# Substitutions in a minibinder against RadC

Target, the DNA repair protein RadC from Bacteroidota: MKPTKELHPLDISLCQEVHIHYKRLLYDETKKIRSSQSAQNIFRDFADADRLDYKEFFWVILLTNANQVIAISEISIGGTTGTLVNTKEIVQLALLTNTSGVIIAHNHPSGKLCASASDRKITYRIKKILSLLDIKLLDHIILTSESYTSFADEGWL

Starting binder, 83 residues: GPSLYEVLAAVRIARSQMPENYQPGEVEQDGQRVFVPVPKGTPPEKFQAAFRRLIEEIMADPENARQYRQIVRALEREEAAAQ

Modelled complex:
Amino acid sequence: MKPTKELHPLDISLCQEVHIHYKRLLYDETKKIRSSQSAQNIFRDFADADRLDYKEFFWVILLTNANQVIAISEISIGGTTGTLVNTKEIVQLALLTNTSGVIIAHNHPSGKLCASASDRKITYRIKKILSLLDIKLLDHIILTSESYTSFADEGWL
Amino acid sequence: GPSLYEVLAAVRIARSQMPENYQPGEVEQDGQRVFVPVPKGTPPEKFQAAFRRLIEEIMADPENARQYRQIVRALEREEAAAQ
């Protein structure tokens, strides 16, 4: 049996109690991102499917340089006008792990698959901040209860 | 204490230099809980002091200090542009 405490690059729950809606995935050699479809499947498996039509959520997948999943976490949404996603939380999680790439996602309760102006602005901001820290933003997935859109597939990234 | 952006810059520099001897330590910055690298075995009450020493070590090397300041300024510019 492999001791998870000593081998995980970041284990916030093993060091201290953490309330940033972070669910650490144990290392799983079969959880490798190969496509936008594999990414959206992982987000969909993590998400509360019953609430996708009712409430907006934001998530992140943290990846090694071999596109293996380190962790998936929900990211805080809140604040006043102009600051809806806690980008600092994304950056902290990525920096404190062996993260080379990041995929973000959020859902549209309305069912619309198109990216809003707000979606594009937050994507650009996250991409710029991560690049200053030598971390790649690999995709932004928009989920609905029935389907998804990938910024990378659409050439919006 | 350091701003959140100073914390992130220090973590970025530390990540390239000391990943095996450090663990995440939870500290409070600007009313938010953040994780900073501290030496393995550091007790929780010493996280802030250990992190302050890390910043001092980073700033003692002129190239690290330049990188640190560059990262801080770039993060501040991105936040200002978002407002």
């Amino acid at each position: 049996m492999k001791p998870t405490k000593e081998l995980h690059p970041l284990d916030i729950s093993l060091c201290q109690e953490v309330h940033i809606h972070y669910k650490r995935l144990l290392y799983d050699e079969t959880k490798k991102i190969r496509s936008s479809q594999s990414a959206q499947n992982i987000f969909r498996d993590f998400a509360d499917a019953d609430r996708l039509d009712y409430k907006e959520f934001f998530w992140v997948i943290l990846l090694t340089n071999a596109n293996q999943v380190i962790a998936i976490s929900e990211i805080s949404i809140g604040g006043t006008t102009g600051t809806l996603v806690n980008t600092k939380e994304i950056v902290q999680l990525a920096l404190l792990t062996n993260t080379s790439g990041v995929i973000i996602a959020h859902n549209h309760p309305s069912g619309k698959l198109c990216a809003s102006a707000s979606d594009r602005k937050i994507t650009y901001r996250i991409k710029k901040i991560l690049s200053l820290l030598d971390i790649k933003l690999l995709d932004h997935i928009i989920l609905t209860s029935e389907s998804y859109t990938s910024f990378a597939d659409e050439g919006w990234l | 204490g350091p701003s959140l952006y100073e914390v992130l810059a220090a973590v970025r520099i530390a990540r390239s230099q000391m990943p095996e001897n450090y663990q995440p330590g939870e500290v409070e910055q600007d009313g938010q809980r953040v994780f900073v690298p501290v030496p393995k075995g550091t007790p929780p009450e010493k996280f802030q002091a250990a992190f302050r020493r890390l910043i001092e070590e980073i700033m003692a090397d002129p190239e690290n200090a330049r990188q640190y300041r560059q990262i801080v300024r770039a993060l501040e510019r991105e936040e200002a542009a978002a407002q």

The target site was largely helical. One stretch carried Lys88, Val91, Gln92, Leu95 and Leu96, and another carried Arg125, Lys128, Ile129, Leu132 and Leu133, with loops supplying Leu84, Val85, Asn98, Thr99 and Asp134. Binding was never measured, and every structure and outcome here was computed. Each step applied substitutions to the parent, the best binder up to that point.

## The binder's strands and helices

Step 1 made Glu26Asp+Arg33Met+Ile71Val, which was predicted to be detrimental to binding. It shortened an acid on strand 1, removed a charge from strand 2 and trimmed helix 3. Neither the starting binder nor this variant could be placed reliably on RadC, so no contact explained the loss.

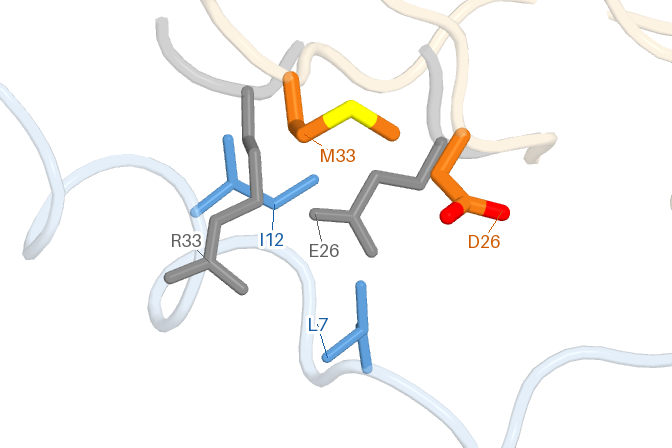
Arg33Met and Glu26Asp near target Leu7 and Ile12, with old side chains gray, new ones orange and target residues blue. Throughout, dashed lines are the polar contacts of just the one model drawn; the text follows the consensus of the predictions, so the two can differ.

In step 2, the model suggested that Glu26Met+Ile71Val+Glu79Arg hindered recognition of the target. Two acids gave way to a nonpolar and a basic side chain, and the binder's position remained uncertain.

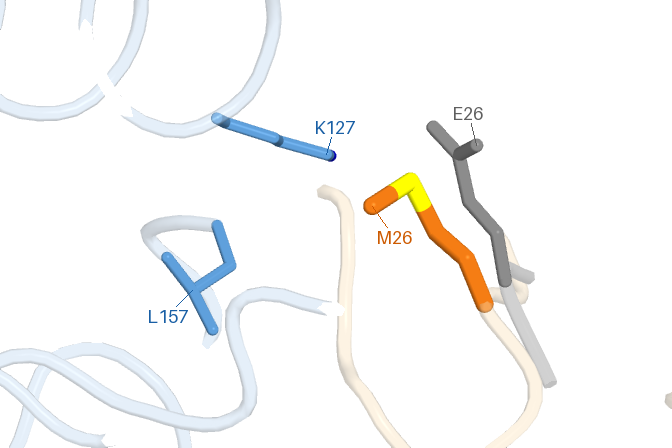
Glu26Met with target Lys127 and Leu157.

The takeaway for step 3, Tyr5Glu+Arg15Leu+Phe35Leu, was that predicted binding deteriorated. Helix 1 became more acidic and two aromatic rings were removed, with no dependable complex to interpret.

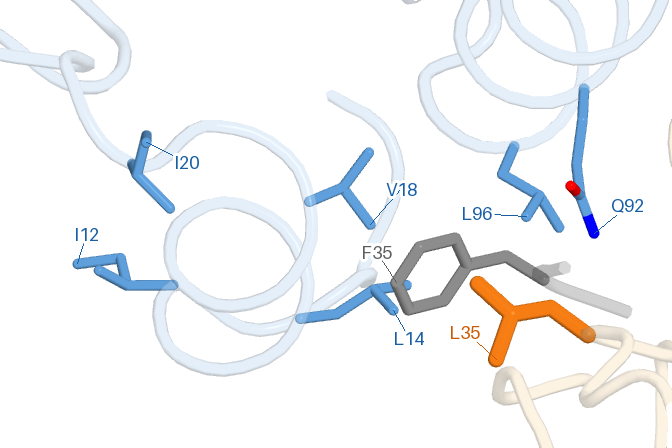
Phe35Leu among target residues including Leu14, Gln92 and Leu96.

In step 4, the computed affinity of Leu4Tyr+Ala74Arg+Leu75Tyr came out behind the parent's. Larger side chains on helices 1 and 3 left the docking unresolved.

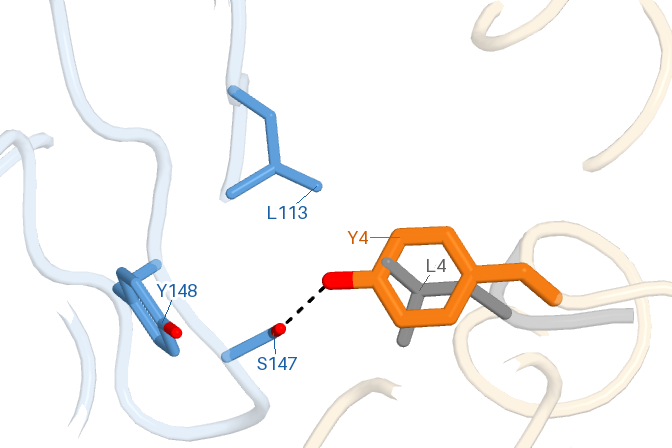
Leu4Tyr with target Leu113, Ser147 and Tyr148.

With Tyr5His+Phe35Met+Leu75Phe in step 5, the modelled complex weakened. Redistributing the aromatic side chains produced no trustworthy interface either.

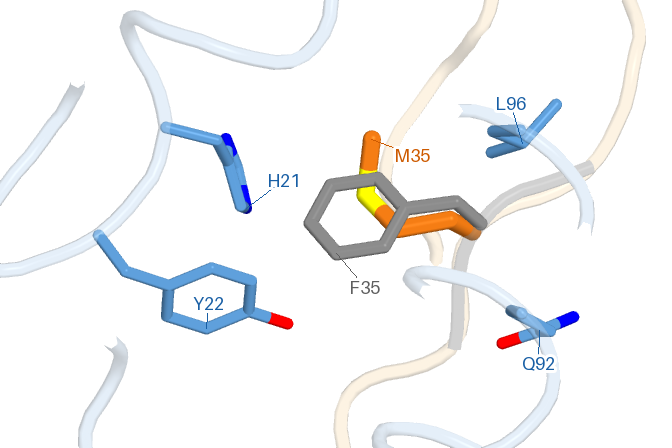
Phe35Met with target His21, Tyr22, Gln92 and Leu96.

As far as predicted binding went, step 6, Tyr5Leu+Ile71Ala+Ala74Ile, was detrimental. It removed a ring from helix 1 and moved hydrophobic bulk about one turn along helix 3, without settling the binder.

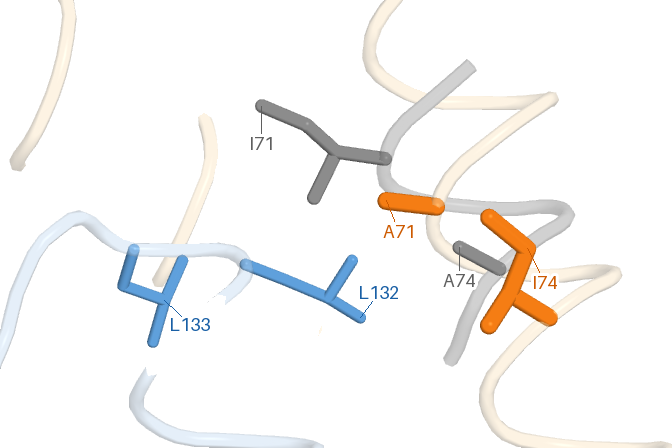
Ala74Ile and Ile71Ala with target Leu132 and Leu133.

The model indicated that step 7, Pro24Met+Leu75Met+Ala82Asp, impaired recognition. Two flexible methionines and an acid near the C-terminus again gave no clear binding mode.

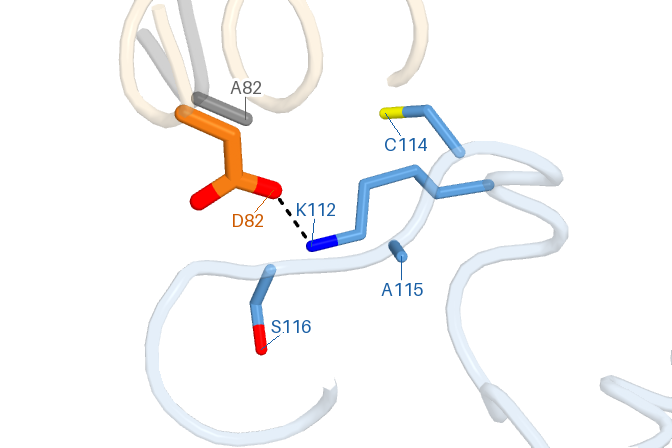
Ala82Asp with target Lys112, Cys114, Ala115 and Ser116.

For Leu4Ile+Glu26Thr+Glu79Lys in step 8, computed binding deteriorated. The set added two β-branched residues and reversed a charge on helix 3, but the placement was too doubtful to supply a reason.

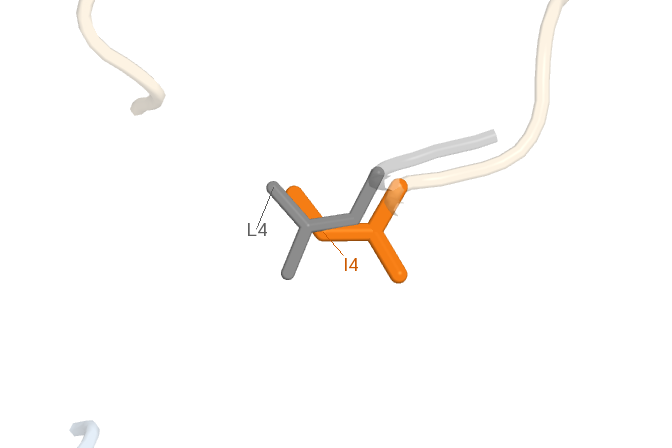
Leu4Ile, with no target residue near enough to draw.

Set against the parent, step 9's Leu8Asn+Pro37Asn+Ala82Met came out behind in expected affinity. Asparagine generally suits a helix less well than leucine, though no reliable contacts were available to explain the result. The starting binder was still the parent.

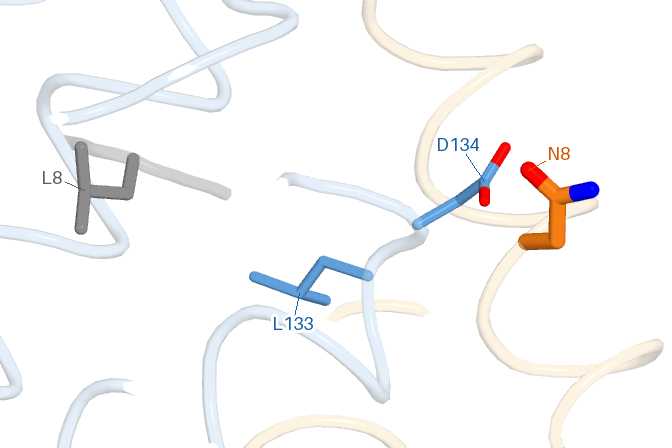
Leu8Asn with target Leu133 and Asp134.

## The binder's C-terminal end and helix 1

Owing to Pro24Ser+Glu79Met+Ala82Pro in step 10, the modelled complex strengthened, and this variant became the parent. The binder now took a definite position. Its Met79 lay against target Ile129 and its Pro82 grazed target Arg125, while its Ser24 made no consistent contact. Methionine plausibly suited the nonpolar isoleucine better than a charged residue, consistent with the losing arginine and lysine variants at position 79, but no step isolated it.

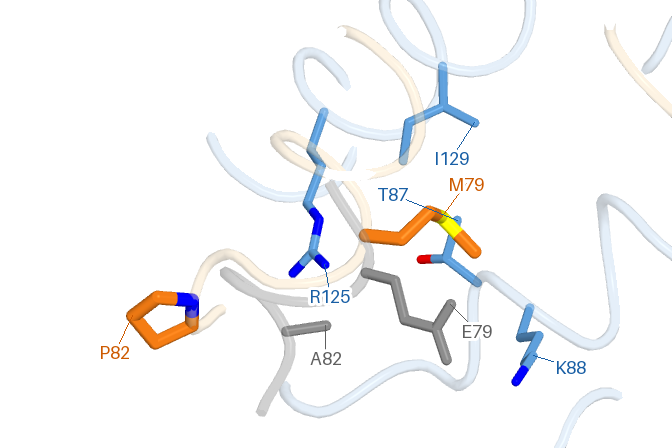
Glu79Met and Ala82Pro with target Thr87, Lys88, Arg125 and Ile129.

Step 11, Val11Ala+Lys46Asp+Gln67Glu, was predicted to benefit binding and was carried forward. Binder Val11 had rested on target Leu95, which alanine only brushed, and positions 46 and 67 had no lasting target contact before or after. Elsewhere, binder Ser24 gained packing against target Leu96. The smaller residue 11 may have let strand 1 settle closer, although the added negative charge could also have mattered.

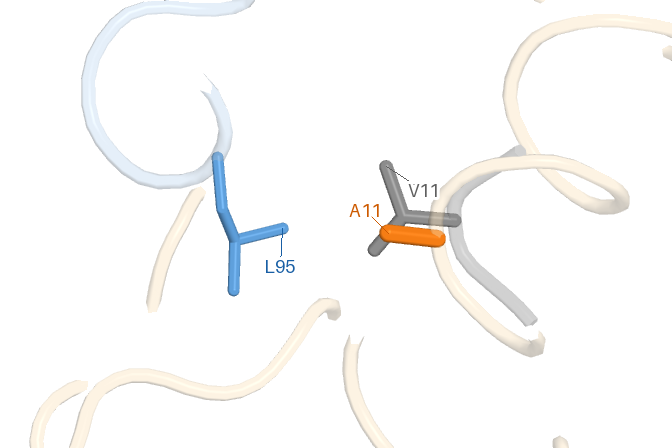
Val11Ala beside target Leu95.

In step 12, the model suggested that Arg15Ser+Ile71Glu+Gln83Val severely hindered recognition. The binder no longer docked reliably. In the parent, Gln83 had hydrogen-bonded to the backbone of target Val85 and packed against target Leu84, Val85, Ile122 and Arg125. A valine side chain could not form that bond. Binder Arg15 had lightly touched the target around Leu95 and Thr99, and binder Ile71 had skimmed target Leu132, so lost reach or a charge beside leucine may have contributed.

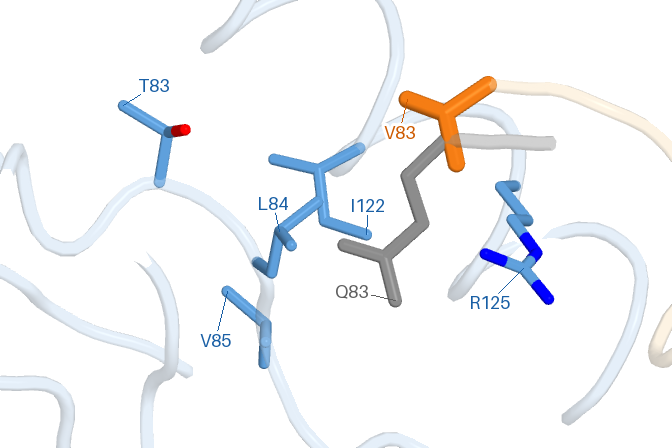
Gln83Val overlaid on the parent's pose, with target Thr83, Leu84, Val85, Ile122 and Arg125.

The takeaway for step 13, Asp30His+Arg33Glu+Glu78Pro, was a steep fall in predicted binding. Binder Glu78 had formed a salt bridge with target Lys128, packed against it and Ile129, and made a backbone hydrogen bond to target Arg125. The variant had no dependable placement. Proline, which lacks both the charge and the amide hydrogen that a helix uses, was the likeliest cause, since binder Asp30 had made no stable contact and Arg33 only glancing ones.

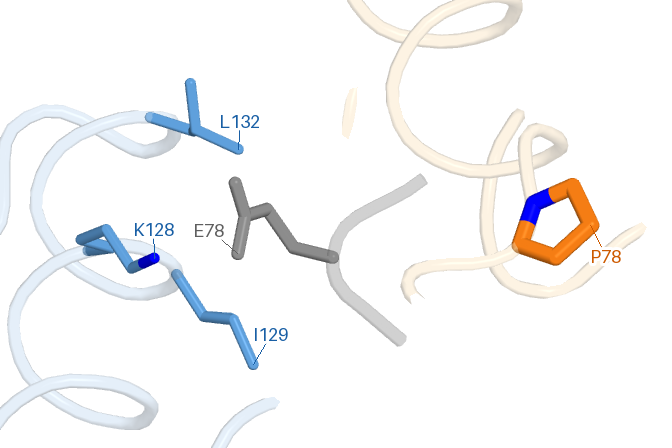
Glu78Pro overlaid on the parent's pose, with target Lys128, Ile129 and Leu132.

In step 14, the computed affinity of Arg15Phe+Pro19Glu+Glu78Gln came out far behind the parent's. Binder Gln78 kept the backbone bond and packing and also reached target Leu132, but the neutral amide lost the salt bridge. Binder Phe15 only grazed target Leu95, and Glu19 lost the backbone hydrogen bond that Pro19 had made to target Asn98. The binder shifted, separating its Leu8 from target Leu133 and breaking its Ser24 hydrogen bond to the target Leu95 backbone. The extra packing apparently could not offset these losses.

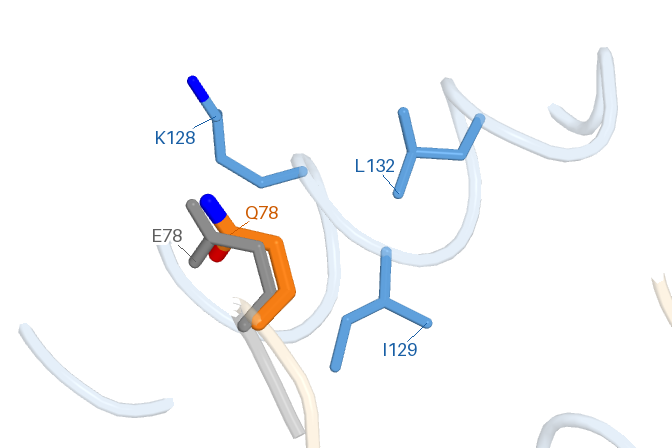
Glu78Gln with target Lys128, Ile129 and Leu132.

## Around target Leu95 and Leu96

With Val7Arg+Glu26Thr+Val36Tyr in step 15, the modelled complex strengthened greatly, giving a new parent. Binder Thr26 packed against target Leu96, where glutamate had found no regular partner. Neither Arg7 nor Tyr36 held a target contact, though the former Val7 had brushed target Leu95. The binder repositioned, bringing its Tyr5 onto target Lys88 and its Phe35 onto target Gln92 and Leu95. In exchange, binder Leu8 left target Leu95 and Leu133, and binder Ser24 lost its hydrogen bond.

Threonine's methyl group may have suited the leucine surface. However, Glu26Thr had also been in the losing set of step 8, so any benefit probably depended on the surrounding sequence.

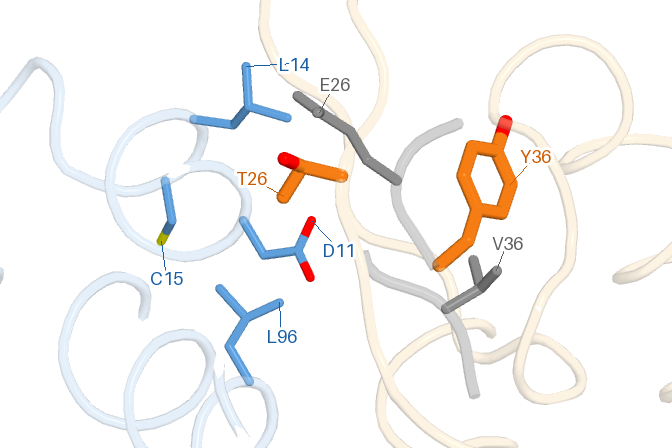
Glu26Thr and Val36Tyr with target Asp11, Leu14, Cys15 and Leu96.

Step 16, Arg15Lys+Thr26Lys+Met79Glu, was predicted to be strongly detrimental to binding. Binder Lys15 kept arginine's hydrogen bond to the target Thr99 backbone but lost its packing on Leu95, and binder Lys26 let go of target Leu96. Glu79 gained a salt bridge with target Lys88 while giving up methionine's contact with target Ile129 and the backbone bond to target Arg125. The binder moved, returning its Leu8 to target Leu95. The new ion pair seemed a poor trade for the nonpolar contacts lost.

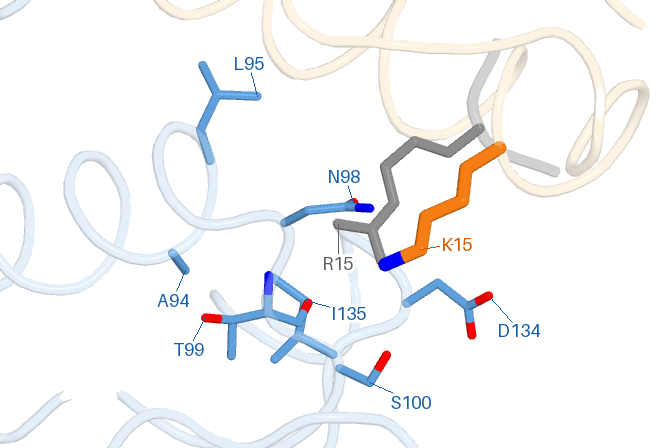
Arg15Lys with target residues including Leu95, Asn98 and Thr99.

The model suggested that step 17, Arg12Leu+Arg15Met+Ile71Tyr, greatly hindered recognition. In the parent, Arg12 had hydrogen-bonded to the backbone of target Leu132 and lain along target Leu133 and Asp134, while Arg15 had engaged target Thr99 and Leu95. Leucine and methionine side chains could not donate such bonds, which may explain why the variant had no settled position. Tyrosine also added bulk where binder Ile71 had just reached target Leu132.

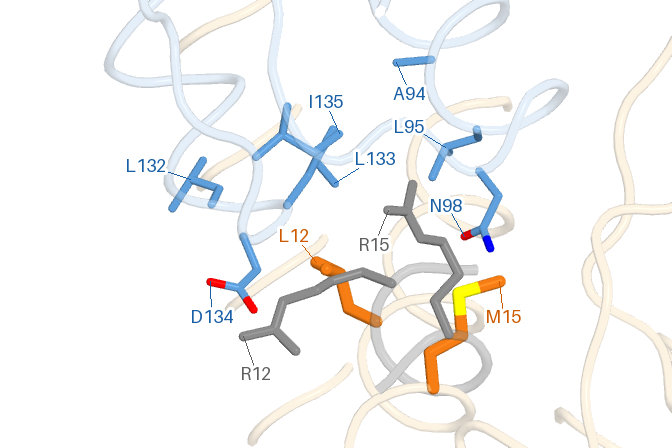
Arg15Met and Arg12Leu with target residues including Leu95, Leu132, Leu133 and Asp134.

For Leu8Ile+Thr26Met+Phe35Leu in step 18, predicted binding deteriorated. Binder Ile8 kept its contact with target Val91 and added Leu95 and Leu133, Met26 reached target Gln92 as well as Leu96, and Leu35 retained phenylalanine's partners. As the binder shifted, its Met79 gained target Val91 and its Leu75 lost target Leu133. The contacts did not readily explain the decline, though that lost packing or the missing aromatic ring may have loosened the fit.

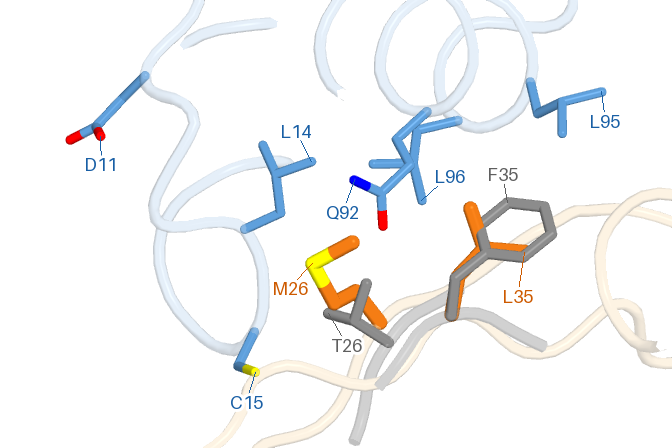
Thr26Met and Phe35Leu with target residues including Gln92, Leu95 and Leu96.

## The whole interface

The best design came from step 15 and was predicted to bind far better than the start. It carried Val7Arg+Val11Ala+Pro24Ser+Glu26Thr+Val36Tyr+Lys46Asp+Gln67Glu+Glu79Met+Ala82Pro, and its interface was modelled with confidence.

Final binder: GPSLYERLAAARIARSQMPENYQSGTVEQDGQRVFYPVPKGTPPEDFQAAFRRLIEEIMADPENAREYRQIVRALEREMAAPQ

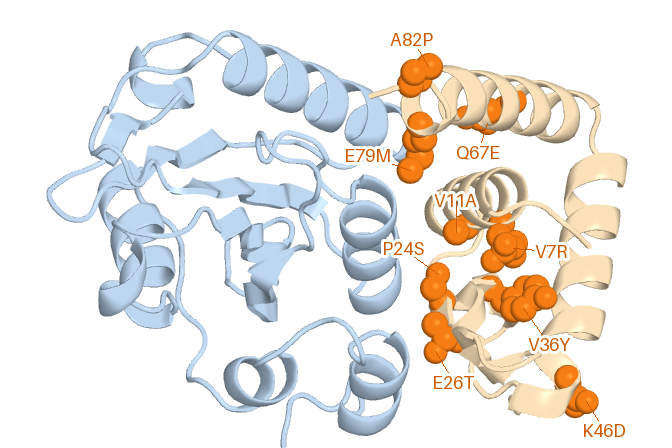
The final complex, with the target pale blue, the binder pale orange and side chains that differ from the start as orange spheres.

The predictions favored nonpolar cover for both helical stretches of the site. Binder Leu4, Tyr5 and Leu8 together covered target Lys88, Val91 and Gln92. Small, uncharged Ser24 and Thr26 met target Leu96, and aromatic Phe35 spanned target Gln92, Leu95 and Leu96. On binder helix 3, Ala74, Leu75 and Met79 covered target Ile129, Leu132 and Leu133.

Around that core, they favored long polar side chains that also packed: arginines at binder positions 12 and 15 to bond with the target backbone, glutamate at 78 to pair with target Lys128, and glutamine at 83 beside target Leu84 and Arg125.

They disfavored sets that put a charge at binder position 26, 71 or 79, replaced either of those arginines, or put proline or glutamine at 78. Touching more target residues did not by itself improve predicted binding. Because the substitutions always came in groups, each single-position preference remained an inference.